# Designing a Minibinder for an RNase H Type-1 Domain Protein

Our target was the RNase H type-1 domain-containing protein from Nitrososphaerota.

Target sequence: MEHDIFFDGNVKEYSWSIKTNDKVADQIREHPPAFRSGGKLDIKNNEESRFVALHVGIYWGLGVNIIKNNDVVNVMCDSKIMFEIMTGAEKIDNDIINDKVYFINQLTNLRKLKLNYQLIESKENIATKHLFGEDDTAGRDSKGYV

Starting binder sequence: SEAADQEFLRLDDRLFALARELLWVAKTKRENAEVIRKMKETMEQVKEVGRKNPELARFARLTVQFMEIFIGDFLERQ

Co-folded model of the target and the binder:
């Protein structure tokens, strides 16, 4: 099966949309308190939040059986620096980002996912609308979710 | 090793199933506590796979950390 994952984030919230054929699964999350309140995993900028969104989006997709082992996942990224980091063209000295890159790469290796990174424009990113409240149909899980 | 990878994936799949049960099936505090107990038991098995298989140690640790945060956030919202 082949999927497109769109994702975005800021210091308070992050979102993803997984498109499989004609179906779209939309989700938004608040960063857990451990990530927001000056803890060791405090999310300080939108780039860190985007890496969280991608990691959690893929992991959630697996968890709800939308994405399965051996599937193809087209990663629709509107951040040039994130695209360069994930494709190996750039490196960054940031512990949060490096942990997410490691986790995503190990997850894809163990689950035998084929990730295809695509650089898109911000206006093509369907996950961004969830953060600005333009699409009230996005799933909000008040109980917190992985 | 492939055997270690498969055991890790089995435990990870069990964590997913328990997380779905906690979010969408368990209704009472007693039911929630039982699901969390099973999740913690499974997390200890993930730690053991990490100890026995150095190539999985970091991934096992990060997986357990993620689940600890998930459980903590769930309990805080109850």
């Amino acid at each position: 099966m082949e999927h497109d994952i769109f994702f975005d984030g800021n210091v308070k919230e992050y979102s993803w949309s997984i498109k499989t054929n004609d179906k779209v699964a939309d989700q938004i999350r608040e960063h857990p308190p451990a990530f927001r309140s000056g803890g060791k995993l405090d999310i300080k900028n939108n780039e860190e939040s985007r890496f969280v969104a991608l990691h959690v989006g893929i992991y959630w997709g697996l968890g709800v059986n939308i994405i399965k082992n051996n599937d193809v996942v087209n990663v629709m990224c509107d951040s040039k620096i994130m695209f360069e980091i994930m494709t190996g063209a750039e490196k960054i000295d940031n512990d949060i980002i490096n942990d997410k890159v490691y986790f995503i790469n190990q997850l894809t290796n163990l689950r035998k996912l084929k990730l295809n990174y695509q650089l898109i424009e911000s206006k093509e990113n369907i996950a961004t609308k969830h953060l600005f409240g333009e699409d009230d149909t996005a799933g909000r899980d008040s109980k917190g979710y992985v | 090793s492939e055997a270690a990878d498969q055991e890790f994936l089995r435990l990870d799949d069990r964590l997913f199933a328990l997380a779905r049960e906690l979010l969408w099936v368990a209704k009472t505090k007693r039911e929630n506590a039982e699901v969390i107990r099973k999740m913690k038991e499974t997390m200890e098995q993930v730690k053991e796979v990490g100890r026995k298989n150095p190539e999985l140690a970091r991934f096992a640790r990060l997986t357990v950390q993620f689940m600890e945060i998930f459980i903590g956030d769930f309990l805080e919202r109850q």

Every structure and every verdict on binding here was computed, and none has been tested at the bench.

## Helix 1 at L110 and R111

We began on the binder's first helix with L9->I. In the starting model, L9 lay against the target's L110 and R111.

Entry L9->I, predicted effect: unfavorable for binding. The working design stayed as it was. I9 still met L110 but lost its contact with R111. That was the only change in view, and a thin basis for an explanation, since isoleucine is as greasy as leucine and about the same size.

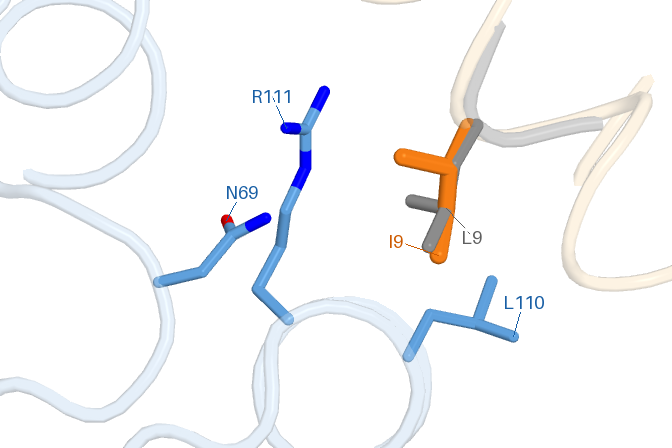
Close-up of L9->I, with the old side chain in gray, the new one in orange and the target's N69, L110 and R111 in blue. The close-ups each come from a single predicted structure, whose polar contacts are dashed; some don't hold up in repeat predictions, and the text doesn't count them.

## The end of helix 3

Next came E76->D, near the end of the binder's third helix. E76 had only brushed the target's P33.

The substitution was predicted to enhance affinity, and by a large margin, so D76 entered the working design. In the new model D76 formed a salt bridge with the target's R36, while the binder's F66 gave up its contact with V146. Aspartate and glutamate carry the same charge, so the likely benefit was that the shorter acid sat where it could pair with R36.

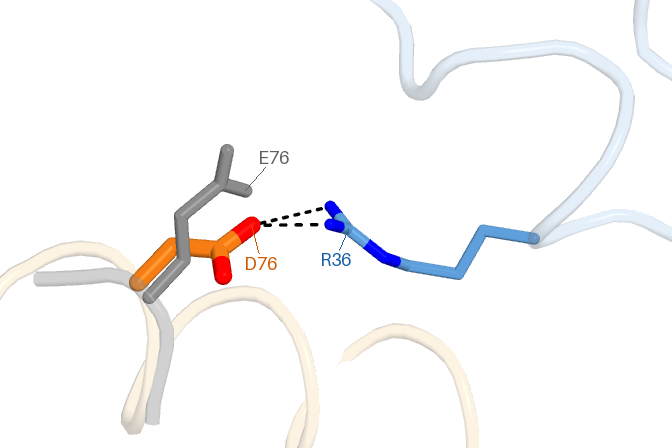
Close-up of E76->D, with the old binder laid onto the new pose and the target's R36 drawn.

One turn or so earlier in the same helix, the next variant carried F70->M. F70 rested on the target's S142 and Y145.

The predicted binding call for F70->M against the target was a loss, and a large one, so F70 stayed. M70 shifted its contact to V146. Elsewhere on the binder, W24 lost V64 and F74 lost K143. Methionine is greasy but has no ring, so losing an aromatic partner for Y145 may have been part of the cost.

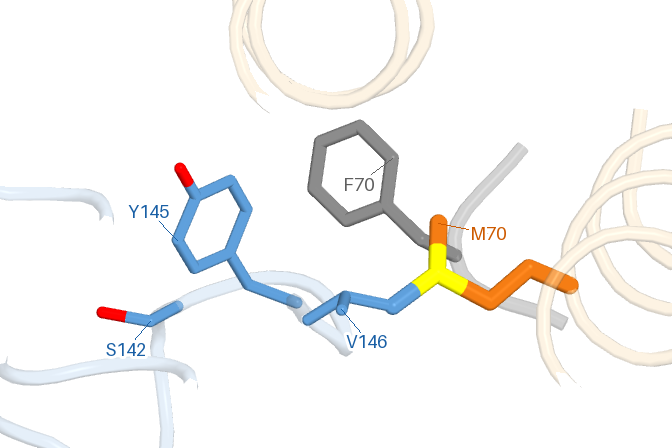
Close-up of F70->M, with the target's S142, Y145 and V146 drawn.

## Charges and rings on both helices

R58->F came next, at the start of the binder's third helix. R58 made a salt bridge with the target's D99 and lay along Y102.

Predicted binding strength for the R58->F variant was far lower than for the working design, which kept its arginine. F58 still touched both D99 and Y102, and the binder's F70 picked up V146, though L62 lost Y102. The contact survived but the charge did not: a neutral ring cannot answer the negative charge of D99, which probably mattered most.

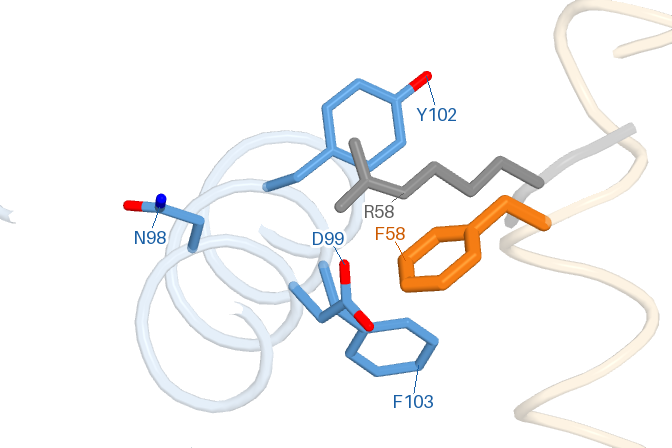
Close-up of R58->F, with the target's N98, D99, Y102 and F103 drawn.

Then two substitutions arrived together on helix 1, D13->W and W24->Y. D13 formed a salt bridge with the target's R111, and W24 sat against V64.

D13->W with W24->Y: a much worse binder, by prediction, and neither change was kept. The model no longer placed either new side chain reliably, so there were no new contacts to read. Tryptophan cannot replace the negative charge that faced R111, which is a plausible part of the loss, but the pair was never separated.

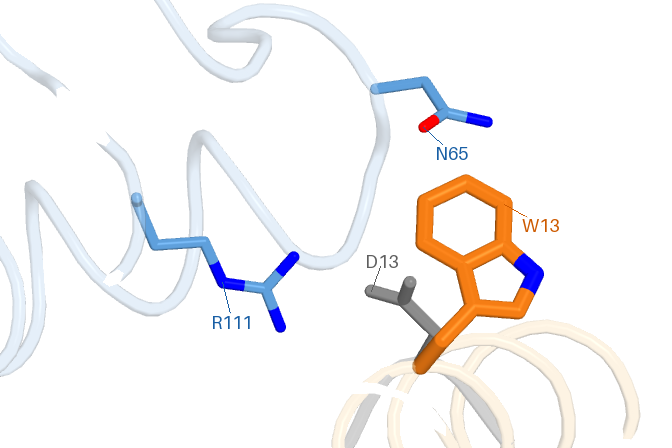
Close-up of D13->W, with the variant laid onto the earlier design's pose and the target's N65 and R111 drawn.

The next variant combined D5->W, near the start of helix 1, with D76->E, which restored the original glutamate. D5 lay against the target's L110, and D76 held its salt bridge with R36.

The likely effect of the pair was that binding got weaker, according to the prediction, and the working design was unchanged. W5 still met L110, but E76 found no lasting partner on the target. The binder's D12 gained L110 and lost Y59, F59 lost L107, and F74 lost K143. The missing salt bridge at position 76 is the likelier culprit, given what E76->D had done alone, but the tryptophan's share is unknown.

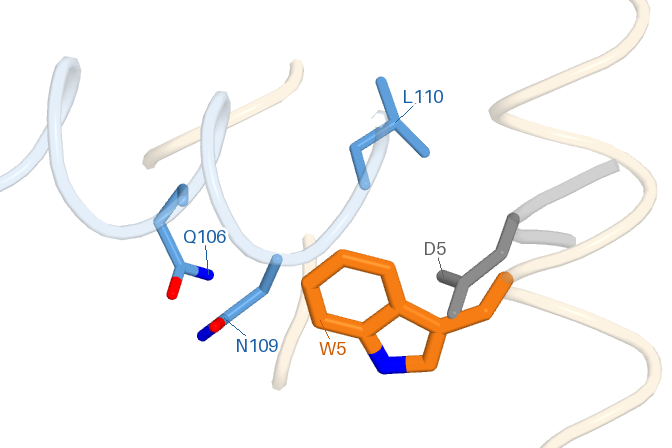
Close-up of D5->W, with the target's Q106, N109 and L110 drawn.

## The surface formed by Y59, L62 and G63

In the middle of helix 1, F16 covered the target's Y59, L62 and G63. The next variant carried F16->D along with W24->Y, the latter replacing the tryptophan that lay against V64.

Entry F16->D with W24->Y, predicted effect: strongly unfavorable for binding. Neither was carried forward. The whole pose shifted. D16 only grazed G63, and Y24 skimmed D141, S142 and K143. Within the binder, L56 gained L110, while L23 lost Y145 and F74 lost K143. A small charged group is a poor substitute for a large greasy ring on this surface, though W24->Y may have contributed too.

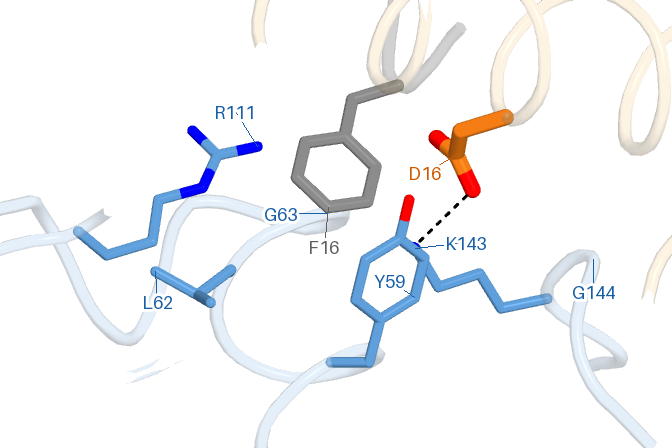
Close-up of F16->D, with the target's Y59, L62, G63, R111, K143 and G144 drawn.

The same position was then given a greasy side chain without a ring, F16->L, as a single substitution. F16 again started from its contacts with Y59, L62 and G63.

F16->L was predicted to leave affinity about intact, so the working design kept F16. L16 held on to all three target residues, and the one listed loss was the binder's F70 leaving Y145. It seems that a greasy side chain of reasonable size was enough here, with or without a ring.

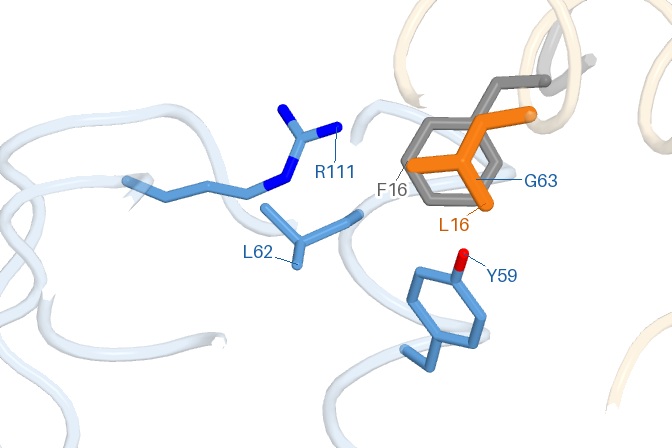
Close-up of F16->L, with the target's Y59, L62, G63 and R111 drawn.

## The K143 edge and the Y59–R111 pair

Back at the end of helix 3, F74->M was paired with D76->E. F74 lay against the target's K143, and D76 was bridged to R36.

The predicted binding call for this pair against the target was a loss, and the working design stood. M74 just reached G144, and E76 again made no lasting contact. The binder's R77 also ended up near the target's R29, two positive charges side by side. Losing the R36 salt bridge again offers a reasonable explanation, but F74->M was not tested alone.

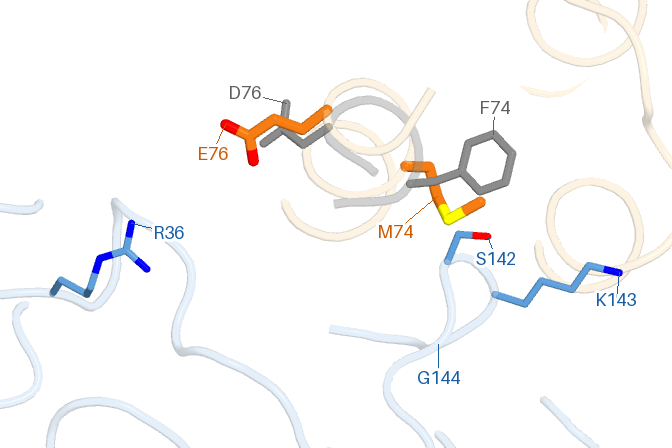
Close-up of F74->M and D76->E, with the target's R36, S142, K143 and G144 drawn.

The next variant spanned both helices, with D12->Q and F74->K. D12, on helix 1, did three jobs: a hydrogen bond to the target's Y59, packing against that same ring, and a salt bridge with R111. F74 was still in contact with K143.

Predicted binding strength for the variant was far lower than for the working design, which was retained. Q12 kept its packing on Y59 and made a hydrogen bond to R111, but the salt bridge was gone. K74 had no stable contact, and the binder's L23 lost Y145. Glutamine is polar but uncharged, so it could not balance R111. A lysine in the neighborhood of K143 may have hurt as well, and the two effects cannot be told apart.

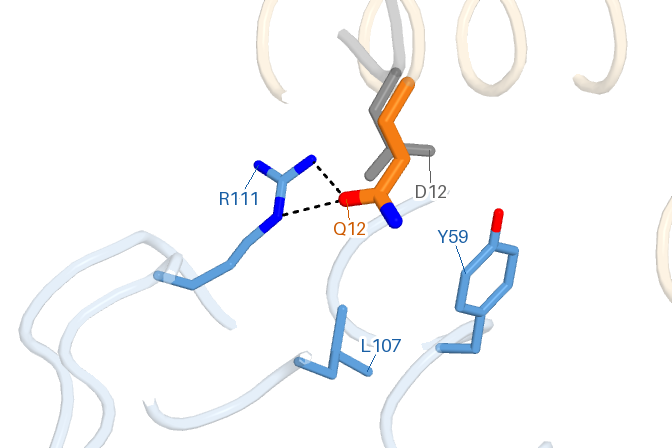
Close-up of D12->Q, with the target's Y59, L107 and R111 drawn.

Position 12 came up again in D12->E, this time together with F59->M on helix 3. D12 had the three interactions just described. F59 sat among the target's Y102, F103, Q106, L107 and L110.

D12->E with F59->M: a better binder, by prediction, and both substitutions joined the working design. E12 kept every one of the old contacts. M59 touched the same five residues, and its backbone now formed a hydrogen bond to Y102. The binder's L56 gained L110, and L23 lost Y145. The charge at 12 and the greasy character at 59 were both preserved, which fits the result, but the gain cannot be assigned to either change.

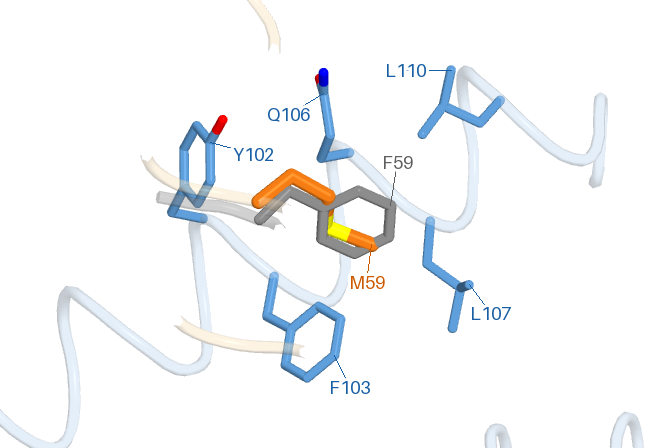
Close-up of F59->M, with the target's Y102, F103, Q106, L107 and L110 drawn.

## Helix 1 around G63

F16->L was then repeated on the updated working design. F16 still covered the target's Y59, L62 and G63.

The likely effect of F16->L was that binding got neither stronger nor weaker to any real degree, as predicted, so F16 remained. This time L16 kept only Y59, while the binder's W24 gained W60. Leucine's greasy character again appeared sufficient, even with fewer contacts.

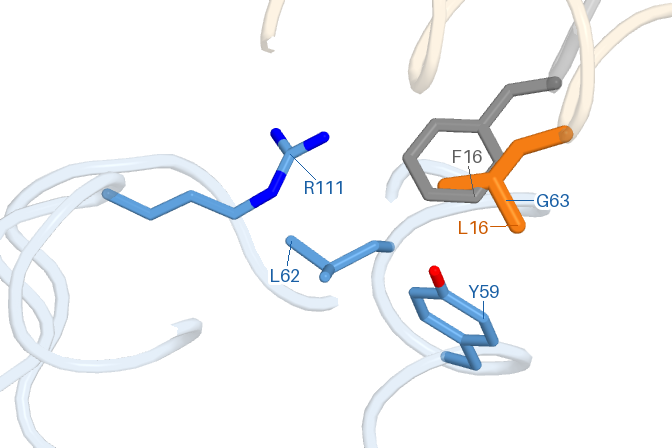
Close-up of F16->L on the updated design, with the target's Y59, L62, G63 and R111 drawn.

One turn along, R20->T was the next single substitution. The side chain of R20 made a hydrogen bond to the backbone of the target's G63.

Entry R20->T, predicted effect: unfavorable for binding. R20 was kept. T20 hardly met G63, and the binder's W24 lost V64. Threonine is polar too, but much shorter than arginine, and so was probably less able to maintain that hydrogen bond.

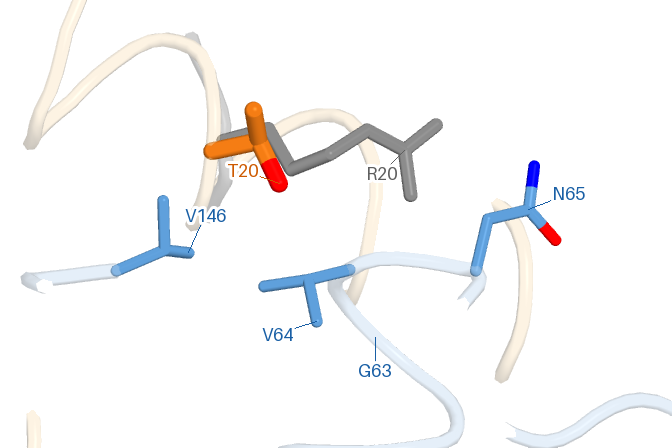
Close-up of R20->T, with the target's G63, V64, N65 and V146 drawn.

R20->A tested the same position with almost no side chain at all, again replacing the arginine that bonded to the backbone of G63.

This substitution, too, was predicted to diminish affinity, and the working design held. A20 made no lasting contact with the target. Alanine has no polar group to offer, so the lost hydrogen bond is the simplest explanation.

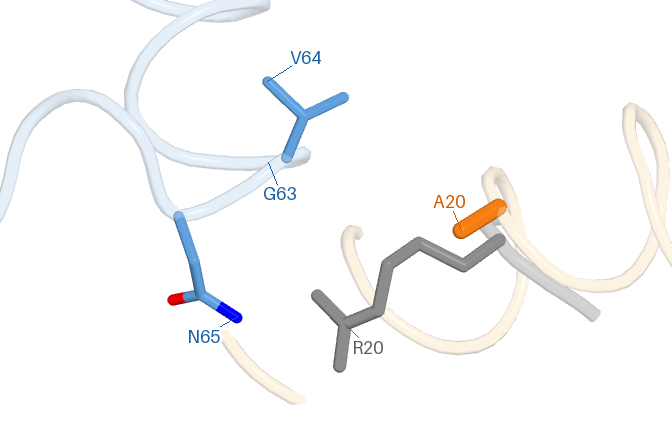
Close-up of R20->A, with the target's G63, V64 and N65 drawn.

## The L110 patch

Near the start of helix 1, D5->K reversed the charge of a residue that lay against the target's L110.

The predicted binding call for D5->K against the target was essentially no change, and D5 stayed in place. K5 also lay against L110. Since no charged partner was listed for either residue, the sign of the charge probably mattered little here.

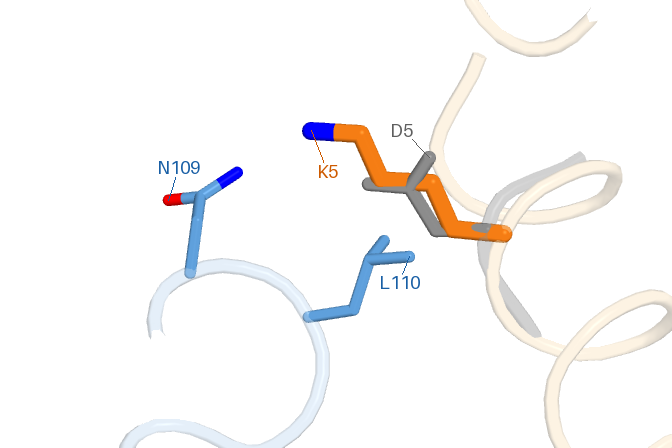
Close-up of D5->K, with the target's N109 and L110 drawn.

The next variant trimmed both helices, with L9->A and M59->L. L9 was in contact with L110 and R111. M59 lay among Y102, F103, Q106, L107 and L110, with its backbone bonded to Y102.

Predicted binding strength for the variant was far lower than for the working design, so neither change was adopted. A9 only skimmed R111. L59 kept F103 and Q106 but lost its other contacts and the backbone hydrogen bond, and the binder's L56 lost L110. Less greasy surface was buried around L110, a likely cost that the two substitutions share.

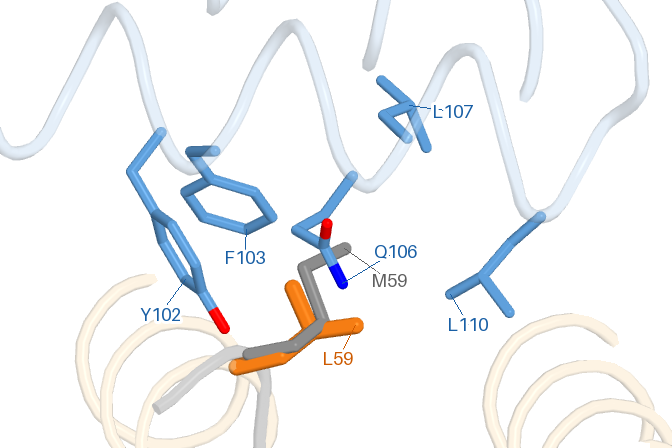
Close-up of M59->L, with the target's Y102, F103, Q106, L107 and L110 drawn.

Position 9 then received a small polar residue, L9->S, alongside G72->E on helix 3. L9 touched L110 and R111, while G72 had no lasting contact with the target.

L9->S with G72->E: a better binder, by prediction, and both were carried forward. S9 only grazed L110 and R111, and E72 touched nothing steadily. The new contacts appeared elsewhere, with the binder's A19, F66 and F70 all reaching the target's W60. Nothing at the two substituted positions explains the gain directly, and neither can be credited alone.

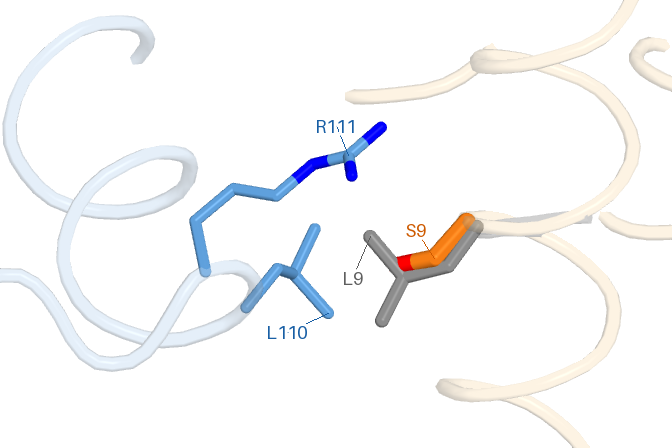
Close-up of L9->S, with the target's L110 and R111 drawn.

## Both helices around Y59

F16->N and R20->H came as a pair on helix 1. F16 covered Y59, L62 and G63, and the side chain of R20 was bonded to the backbone of G63.

The likely effect of the pair was that binding got much weaker, by prediction, and the working design was left alone. Neither new side chain could be placed with confidence. Asparagine is polar where F16 and L16 had both been greasy, which may explain part of the loss. How much R20->H added is unknown.

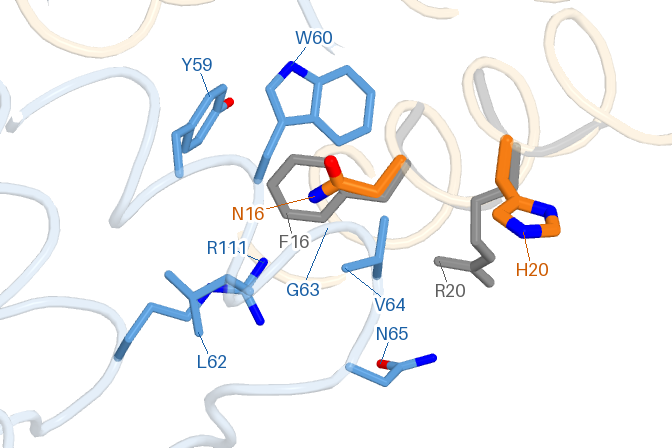
Close-up of F16->N and R20->H, with the variant laid onto the earlier design's pose and the target's Y59, W60, L62, G63, V64, N65 and R111 drawn.

The next variant paired E12->N on helix 1 with R58->K on helix 3. E12 held the hydrogen bond to Y59, the packing on its ring and the salt bridge with R111. R58 was bridged to D99 and lay along Y102.

Entry E12->N with R58->K, predicted effect: strongly unfavorable for binding. Neither was kept. N12 made no lasting contact, whereas K58 retained both the salt bridge and Y102. The binder's M67 gained Y59, but L56 lost L110 and F66 lost W60. The lost negative charge at 12 is the likelier cause, since lysine preserved the charge at 58, but the pair was not split.

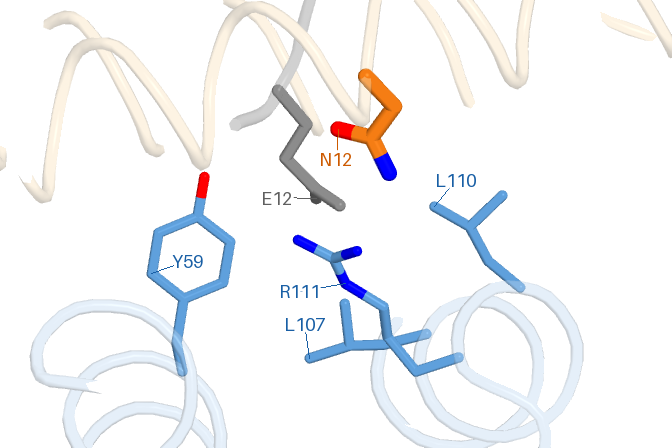
Close-up of E12->N, with the target's Y59, L107, L110 and R111 drawn.

That was the last variant. The best design overall was the one that took in L9->S and G72->E, on top of E76->D, D12->E and F59->M. Its binding was predicted to be far stronger than that of the starting design.

Final binder sequence: SEAADQEFSRLEDRLFALARELLWVAKTKRENAEVIRKMKETMEQVKEVGRKNPELARMARLTVQFMEIFIEDFLDRQ

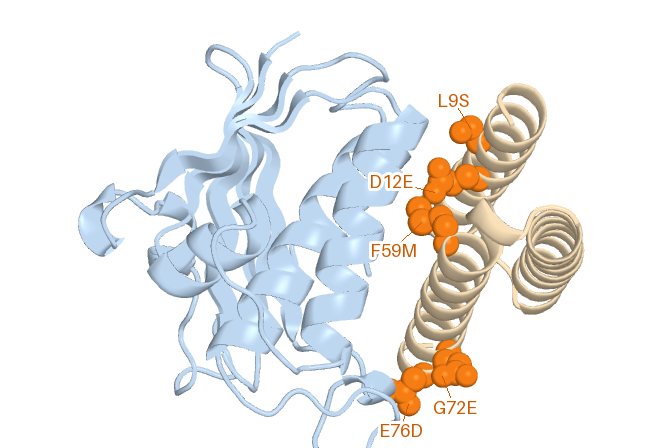
The whole final complex, with the target in pale blue, the binder in pale orange and the side chains that differ from the start shown as orange spheres.

## What this target wants from a binder

The predictions favor two binder helices that combine greasy contacts with well-matched charges.

On helix 1, position 12 favors an acid facing Y59 and R111. Aspartate and glutamate both kept the salt bridge, while the variants with neutral glutamine or asparagine fell far behind, each with a second substitution present. D13 also pairs with R111, and its one replacement, again in company, did badly. Position 16 favors a greasy side chain over Y59, L62 and G63: phenylalanine and leucine were about level, and the variants with aspartate or asparagine lost heavily. Position 20 favors arginine, whose side chain reaches the backbone of G63; threonine and alanine each did worse alone.

On helix 3, position 58 favors a positive charge opposite D99, and a neutral ring there was costly. Position 59 suits a large greasy residue among Y102, F103, Q106, L107 and L110, with methionine in the best design. At position 70, phenylalanine was clearly preferred to methionine. Aspartate at 76 gave a large predicted gain alone, and both variants that restored glutamate fell back. Its salt bridge to R36 is not among the contacts of the final model, however, so that explanation remains tentative.

Some positions are more forgiving or less settled. Position 5 accepted lysine in place of aspartate against L110. At position 9, isoleucine alone did worse, alanine failed in company and serine succeeded in company, so no simple rule about size or greasiness holds there.

The things to avoid, then, are removing the acid that faces R111, neutralizing the base that faces D99, putting polar or charged groups over Y59 and L62, and shortening R20. All of this is what the predictions favor, and only an experiment can show whether any of these designs binds.